# Swapping side chains on a nanobody against a sulfur carrier protein

The target is the molybdopterin synthase sulfur carrier subunit from Acetobacter peroxydans.

Target sequence: MTVTVLYFAALRERIGCESQMLDIPPEGLAVSDLLARLGAADAHTATALAEEPRLRVAVNHTLCAMHDLVRPGDEVAVFPPMTGG

Starting nanobody, numbered sequentially rather than by an antibody scheme: QVQLVESGGGVVQTGDSLMLSCTVSGHTFEDKTEGWFRQTPRKQREFVAAIITDHGTKIYGNSVKGRFTVSRDNAKNMVYLRMNSLKPEDTAVYFCAVSDEASISLLDEGDADYWGQGTQVTVSS

Predicted structure:
Amino acid sequence: MTVTVLYFAALRERIGCESQMLDIPPEGLAVSDLLARLGAADAHTATALAEEPRLRVAVNHTLCAMHDLVRPGDEVAVFPPMTGG
Amino acid sequence: QVQLVESGGGVVQTGDSLMLSCTVSGHTFEDKTEGWFRQTPRKQREFVAAIITDHGTKIYGNSVKGRFTVSRDNAKNMVYLRMNSLKPEDTAVYFCAVSDEASISLLDEGDADYWGQGTQVTVSS
Repeated sequence: MTVTVLYFAALRERIGCESQMLDIPPEGLAVSDLLARLGAADAHTATALAEEPRLRVAVNHTLCAMHDLVRPGDEVAVFPPMTGG
Repeated sequence: QVQLVESGGGVVQTGDSLMLSCTVSGHTFEDKTEGWFRQTPRKQREFVAAIITDHGTKIYGNSVKGRFTVSRDNAKNMVYLRMNSLKPEDTAVYFCAVSDEASISLLDEGDADYWGQGTQVTVSS
């Protein structure tokens, strides 16, 4: 079962694509686990995500927390954080 | 100088709809992100909705998903927030916000470069 992952802003540029598909379990998984799986699936993506320690994630256009559940068929948007402070 | 002016707030009842408007004036760069935040007496400013410059993607806070819609009219330089199925919990001062940088997503209050003065929305039970 798959989800569609969309990358925005600096992440899109660093990863080199707008979107990708990712296989996930039928029962879904947490946002944090999804991010880890994206990095495990592609070393280039892992590097880009590691450079953004405080990513923001939206699921089906709703801003989510790291513990929120992602289910098959969802659209997952990943945004870089606000730079420093 | 960029200025934001909200309007359309008021007192409504639970279940009602309301549309807020934000007029953006002054010198601005193209490809900006615009959005809405709200403030209740007990909490910090809460993210409500944003239109991300990149592709015009719309993102909503969890508390308003399925009920609120953000939009804009580039010709009029205006941003709108349509609020449906209002609840007492939506009672707040609503602020329009803009990020001056195209790469900023405007998902946290720290991302905003400009703020409006706010408009009060009160939802009676």

All structures and binding effects here are computed predictions, not measurements.

Step 1. Two swaps go into the binder's CDR3 loop: serine 103 to arginine and leucine 107 to aspartate. Ser103 only grazes target Ala9, while Leu107 packs against target Arg56, Leu63 and Phe79. The variant is a drop, predicted to bind worse than the starting design, our first parent. It has no reliable pose. Putting a charge beside two greasy side chains may be costly, though either swap could be responsible.

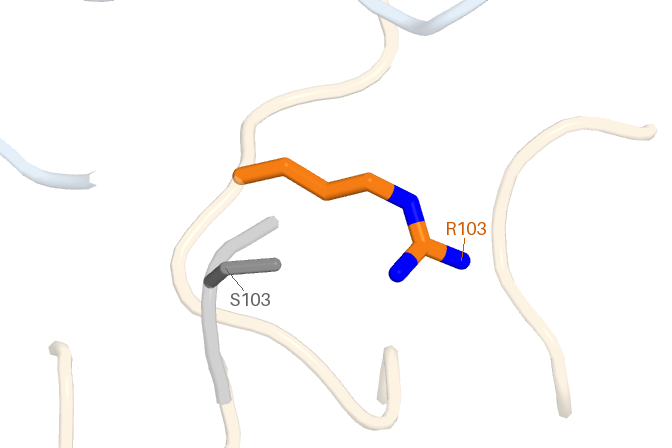
Serine 103 to arginine, laid onto the parent's pose, with the old side chain gray and the new one orange; target residues, blue in these close-ups, are too distant to draw here. Here and below, any dashes link polar atoms that lie close in one sampled model; the text follows the consensus of the predictions, so the two can differ.

Step 2. In CDR2, histidine 55, which hydrogen-bonds to target Arg12, goes to arginine. On assessment, the binder is predicted to outperform the parent, and it takes over that role. Arg55 forms a salt bridge with target Glu18, hydrogen-bonds to the backbone of Tyr7 and packs on Phe8. These contacts seem to outweigh the repulsion expected from the target's nearby Arg12.

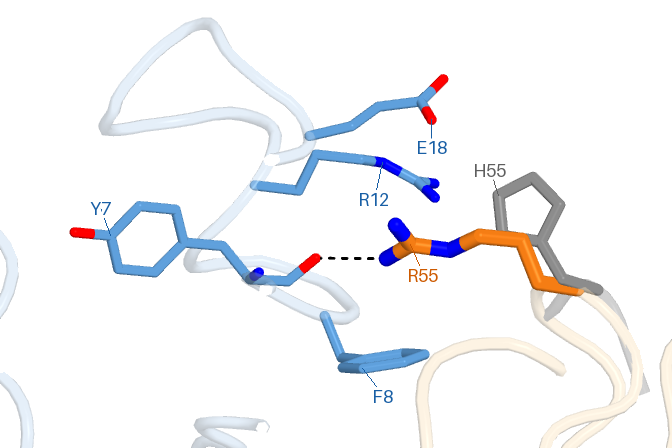
Histidine 55 to arginine, with target Tyr7, Phe8, Arg12 and Glu18.

Step 3. Isoleucine 59 to valine shortens a CDR2 side chain that touches target Ala58, His61, Leu63 and Phe79. The swap makes predicted binding about the same, so the parent stays. Valine keeps only Leu63 and Phe79, suggesting that these larger hydrophobic partners are the ones that count.

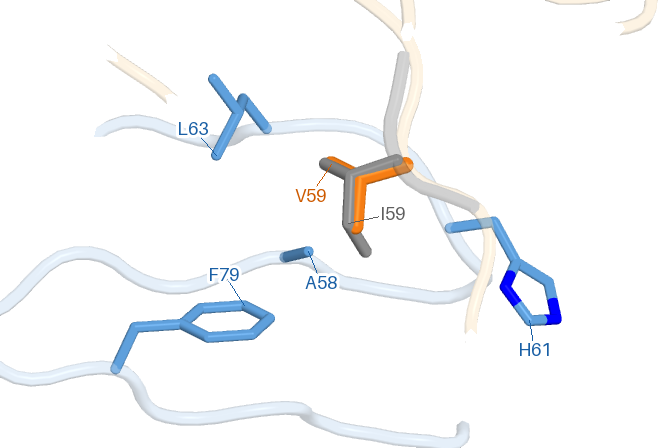
Isoleucine 59 to valine, with target Ala58, His61, Leu63 and Phe79.

Step 4. Serine 105 to threonine adds a methyl group where CDR3 rests on target Phe79. This variant brings no real gain or loss in predicted binding and is set aside. Threonine rests on the same ring, and its extra carbon apparently adds little.

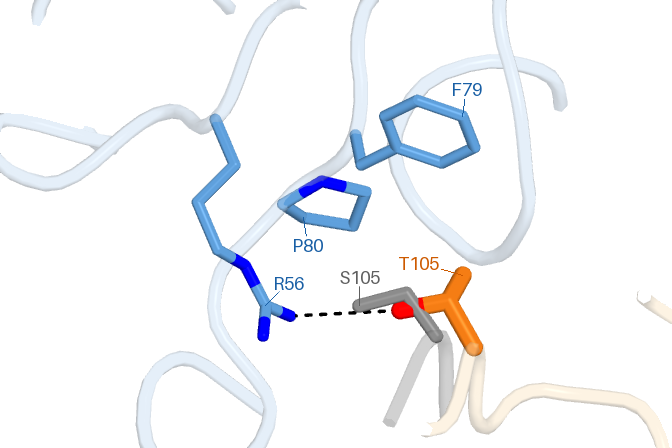
Serine 105 to threonine, with target Arg56, Phe79 and Pro80.

Step 5. Aspartate 54 to asparagine is paired with isoleucine 59 to leucine, both in CDR2. Asp54 packs on target Phe8 and forms a salt bridge with Arg12; Ile59 lies against target Ala58, His61, Leu63 and Phe79. The modelled binder falls far short of the parent, and no dependable pose emerges. Asparagine removes a charge and leucine moves a branch point, but their effects cannot be separated.

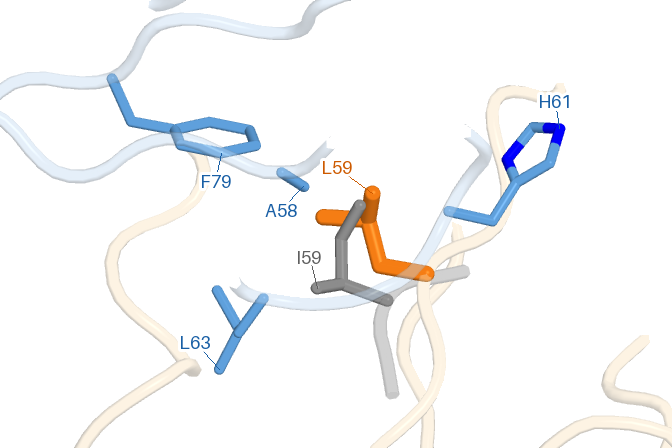
Isoleucine 59 to leucine, with target Ala58, His61, Leu63 and Phe79.

Step 6. Next come aspartate 54 to histidine and leucine 107 to tryptophan. In the parent, Asp54 meets target Phe8 and Arg12, and Leu107 lies against target Arg56 and Phe79. The pair makes predicted binding much weaker and is discarded. The binder's placement is uncertain, but both rings are bulkier than what they replace, so crowding is plausible.

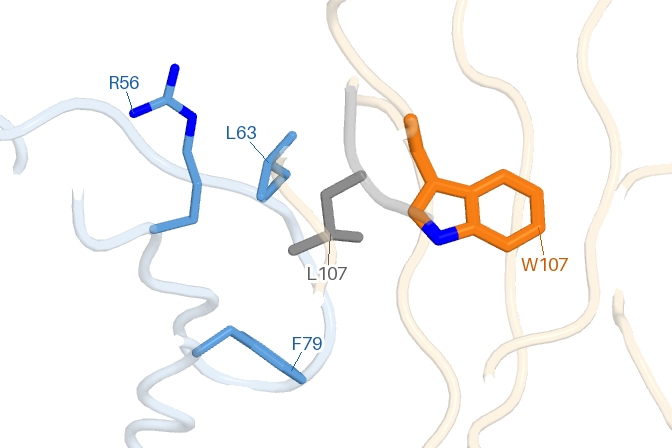
Leucine 107 to tryptophan, with target Arg56, Leu63 and Phe79.

Step 7. Isoleucine 59 to leucine is combined with serine 103 to leucine. Ile59 covers target Ala58, His61, Leu63 and Phe79, whereas Ser103 just brushes target Ala9. The variant is a drop, with weaker predicted binding. Leu59 retains only His61 and Phe79, and Leu103 finds no lasting partner. The binder's Asp54 also slips off target Phe8, and its Ser105 off Phe79. Since valine was tolerated at 59, branching close to the backbone may fit best there, although Leu103 could share the blame.

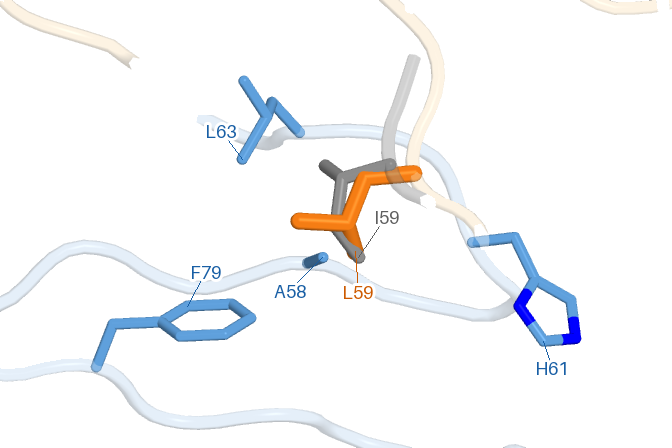
Isoleucine 59 to leucine, beside target Ala58, His61, Leu63 and Phe79.

Step 8. This step swaps aspartate 54 to methionine, leucine 107 to tyrosine and aspartate 108 to glutamine. Asp54 pairs with target Arg12 and touches Phe8, Leu107 packs on target Arg56 and Phe79, and CDR3's Asp108 pairs with that same Arg56. The binder is predicted to underperform the parent badly, and its pose is unresolved. Giving up both salt bridges while enlarging a packing residue may be too much at once.

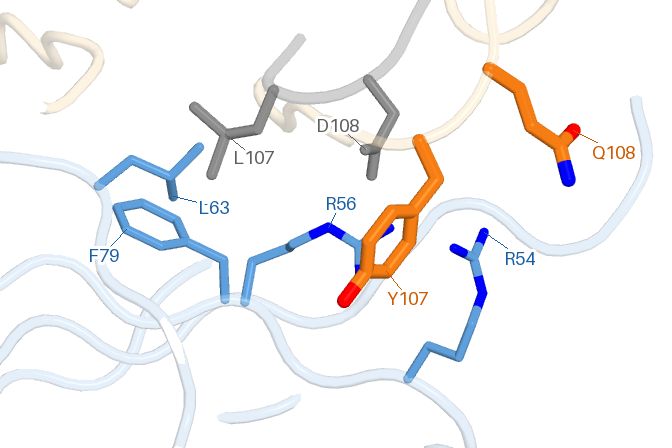
Leucine 107 to tyrosine and aspartate 108 to glutamine, laid onto the parent's pose, with target Arg54, Arg56, Leu63 and Phe79.

Step 9. The swaps are aspartate 54 to tryptophan, arginine 55 to tyrosine and aspartate 108 to glutamine. The old residues form salt bridges with target Arg12, Glu18 and Arg56, respectively, and the first two also pack on Phe8. The changes make computed binding far weaker, so the parent stands. No trustworthy pose appears, perhaps because none of the replacements can supply those charge pairs.

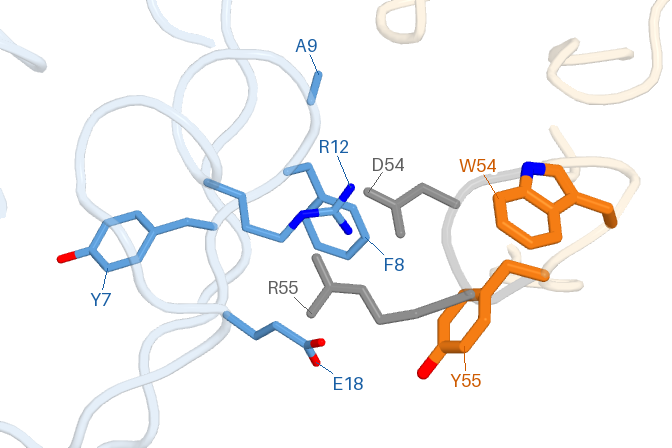
Arginine 55 to tyrosine and aspartate 54 to tryptophan, laid onto the parent's pose, with target Tyr7, Phe8, Ala9, Arg12 and Glu18.

Step 10. Now we have aspartate 54 to isoleucine, arginine 55 to glycine and leucine 107 to glutamine. The old CDR2 pair engages target Tyr7, Phe8, Arg12 and Glu18, while Leu107 touches target Arg56 and Phe79. This variant is a drop, expected to bind far worse, and it has no convincing pose. The likely cost is shared: neither CDR2 replacement can hydrogen-bond through its side chain, and a greasy CDR3 contact turns polar.

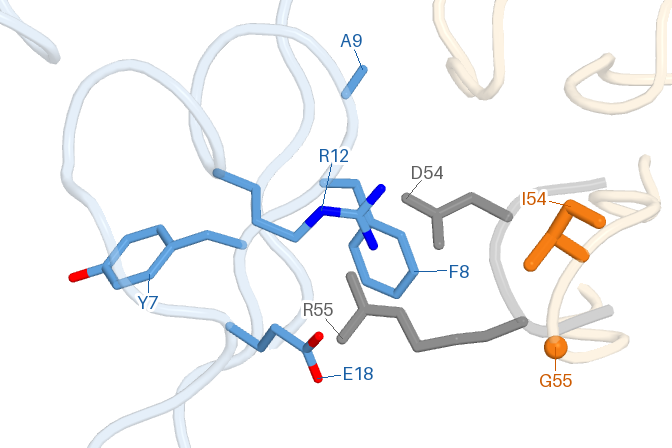
Arginine 55 to glycine and aspartate 54 to isoleucine, with target Tyr7, Phe8, Ala9, Arg12 and Glu18.

Step 11. Aspartate 54 to glutamine accompanies serine 105 to valine. Asp54 contacts target Phe8 and Arg12, and Ser105 sits on target Phe79. The modelled binder outperforms the parent, and both swaps carry forward. Gln54 packs on Phe8 and Arg12 and hydrogen-bonds to the backbone of target Tyr7 and Ala9, so a salt bridge here is apparently dispensable. Val105 stays on Phe79 and adds a backbone hydrogen bond to target Arg56. The binder's Ile52 picks up Phe8, while its Arg55 lets go of Tyr7 and Phe8 and its Ile104 leaves target Met82. Glutamine's reach, valine's greasier surface or both could explain the gain.

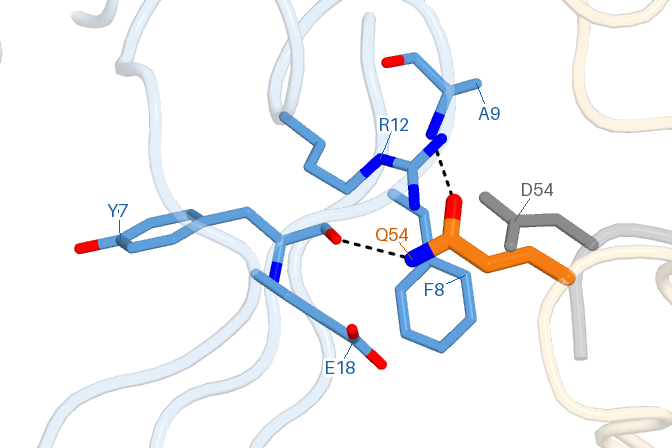
Aspartate 54 to glutamine, with target Tyr7, Phe8, Ala9, Arg12 and Glu18.

Step 12. Serine 103, lightly touching target Ala9, Ala10 and Pro80, goes to tyrosine. The swap makes predicted binding much weaker and is left behind. Tyr103 does pack on Ala9, so the contacts don't explain the loss. The loop may simply need a small residue here.

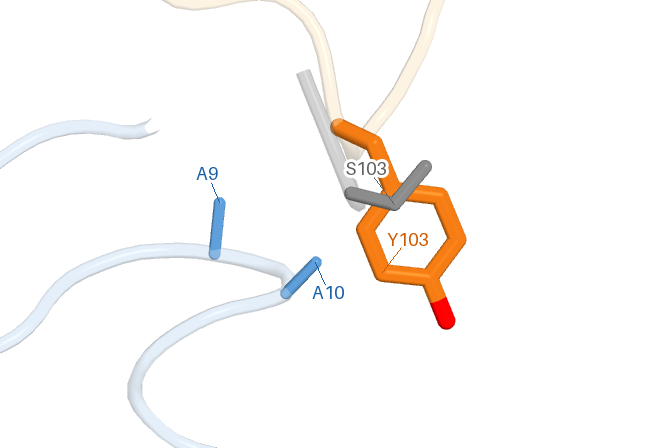
Serine 103 to tyrosine, with target Ala9 and Ala10.

Step 13. Threonine 57 to methionine in CDR2 comes with isoleucine 104 to tyrosine in CDR3. Thr57 packs on target Phe8, and Ile104 on target Thr83. The variant is a keeper, predicted to bind better, and becomes the parent. Met57 spans target Phe8 and His61, while Tyr104 stays on Thr83. A long, flexible side chain should suit the space between two rings, but neither swap is tested alone.

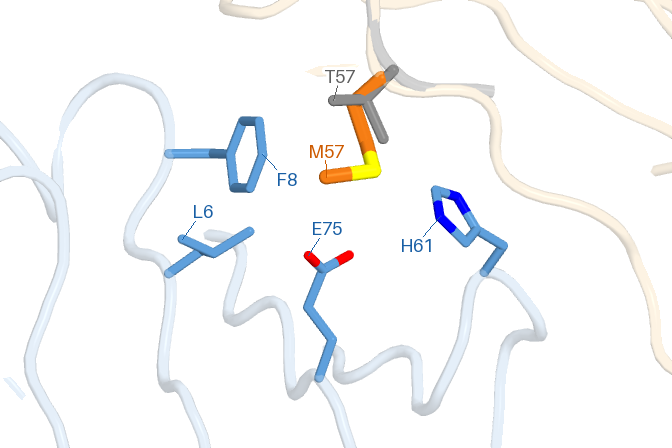
Threonine 57 to methionine, with target Leu6, Phe8, His61 and Glu75.

Step 14. The swaps here are isoleucine 52 to leucine and glutamine 54 to glutamate in CDR2, plus aspartate 111 to glutamate in CDR3. Ile52 touches target Phe8 and Phe79, and Gln54 engages target Tyr7, Phe8, Ala9 and Arg12. Asp111 pairs with target Arg56, packs on Met82 and hydrogen-bonds to the Thr83 backbone. The binder is predicted to beat the parent and replaces it. Glu54 forms a salt bridge with Arg12, keeping its packing and the Ala9 hydrogen bond, while the binder's Arg55 regains Tyr7 and Phe8. Leu52 keeps only Phe8, and Glu111 keeps Arg56 and Met82. The binder's Ile59 loses target His61, and its Asp108 loses the bridge to Arg56. Combining reach and charge at 54 is an appealing explanation, though the three swaps share the credit.

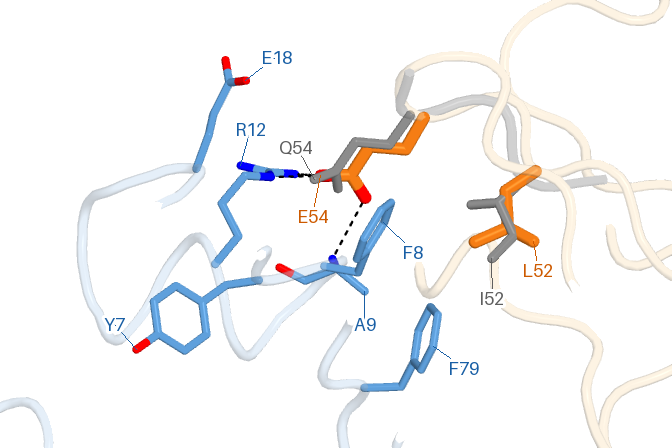
Glutamine 54 to glutamate and isoleucine 52 to leucine, with target Tyr7, Phe8, Ala9, Arg12, Glu18 and Phe79.

Step 15. Leucine 52, which packs on target Phe8, goes to tyrosine. This makes modelled binding weaker, so leucine stays. Tyr52 touches target Phe79 instead, and the binder's Val105 gains target Pro80. The ring may fit this spot less well than a compact aliphatic side chain.

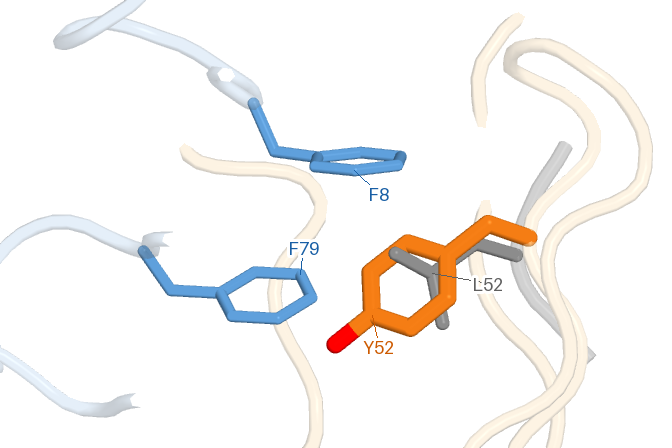
Leucine 52 to tyrosine, with target Phe8 and Phe79.

Step 16. Glutamate 54 to glutamine joins serine 103 to aspartate and glutamate 111 to aspartate. Glu54 holds target Phe8, Ala9 and Arg12, Ser103 skims Ala9, and Glu111 contacts target Arg56 and Met82. The variant is a drop, predicted to bind worse. Asp103 packs on Ala9 and takes over the Arg12 salt bridge, Gln54 has no stable contact, and Asp111 keeps only Met82. The binder's Ile59 trades target Leu63 for His61, and its Ser99 and Glu101 replace Asp108 on Met82. Gln54 and Asp111 both made more contacts in earlier parents, so their losses probably depend on their neighbors.

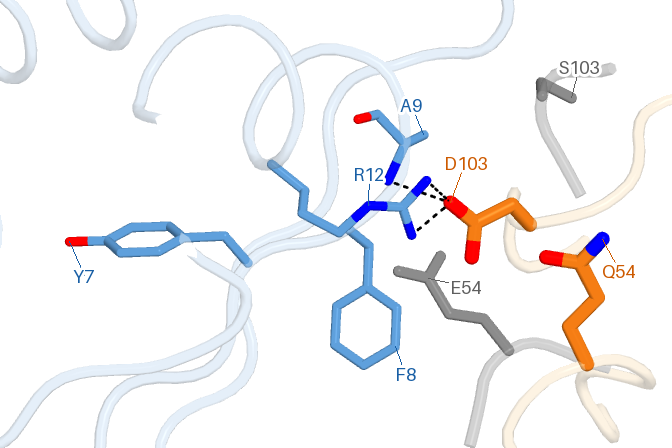
Glutamate 54 to glutamine and serine 103 to aspartate, with target Tyr7, Phe8, Ala9 and Arg12.

The best design is the one from step 14, with a confidently modelled interface and far better predicted binding than the start. It carries Leu52, Glu54, Arg55, Met57, Tyr104, Val105 and Glu111.

Final sequence: QVQLVESGGGVVQTGDSLMLSCTVSGHTFEDKTEGWFRQTPRKQREFVAAILTERGMKIYGNSVKGRFTVSRDNAKNMVYLRMNSLKPEDTAVYFCAVSDEASYVLLDEGEADYWGQGTQVTVSS

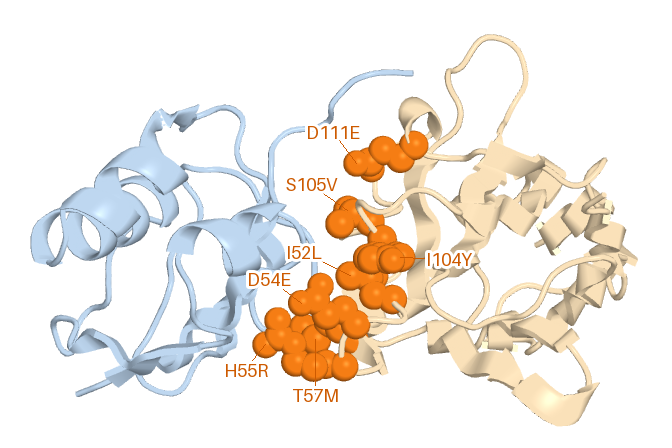
The final complex, with the target pale blue, the binder pale orange and side chains that differ from the start as orange spheres.

So what does this target want? The predictions favor hydrophobic cover on two patches. Binder Leu52 and Met57 pack on target Phe8, while binder Ile59, Val105 and Leu107 gather on target Phe79. Ile59, Leu107 and the framework's Phe47 also cover target Leu63. Valine is tolerated at 59.

Around these patches, the predictions favor long, complementary charged side chains: binder Glu54 for target Arg12, binder Arg55 for target Glu18, and binder Glu111 for target Arg56. Of these, only Arg55 is supported by a single swap. Binder Lys58 and Tyr60 add backbone hydrogen bonds to target His61, with Tyr60 also reaching Leu63; neither was varied.

The predictions argue against tyrosine at binder positions 52 and 103, and every variant that replaces Ser103 fares worse. With less certainty, because the swaps came in groups, they also discourage leucine at 59, aromatic or greasy residues at 54, and polar or bulky replacements for Leu107.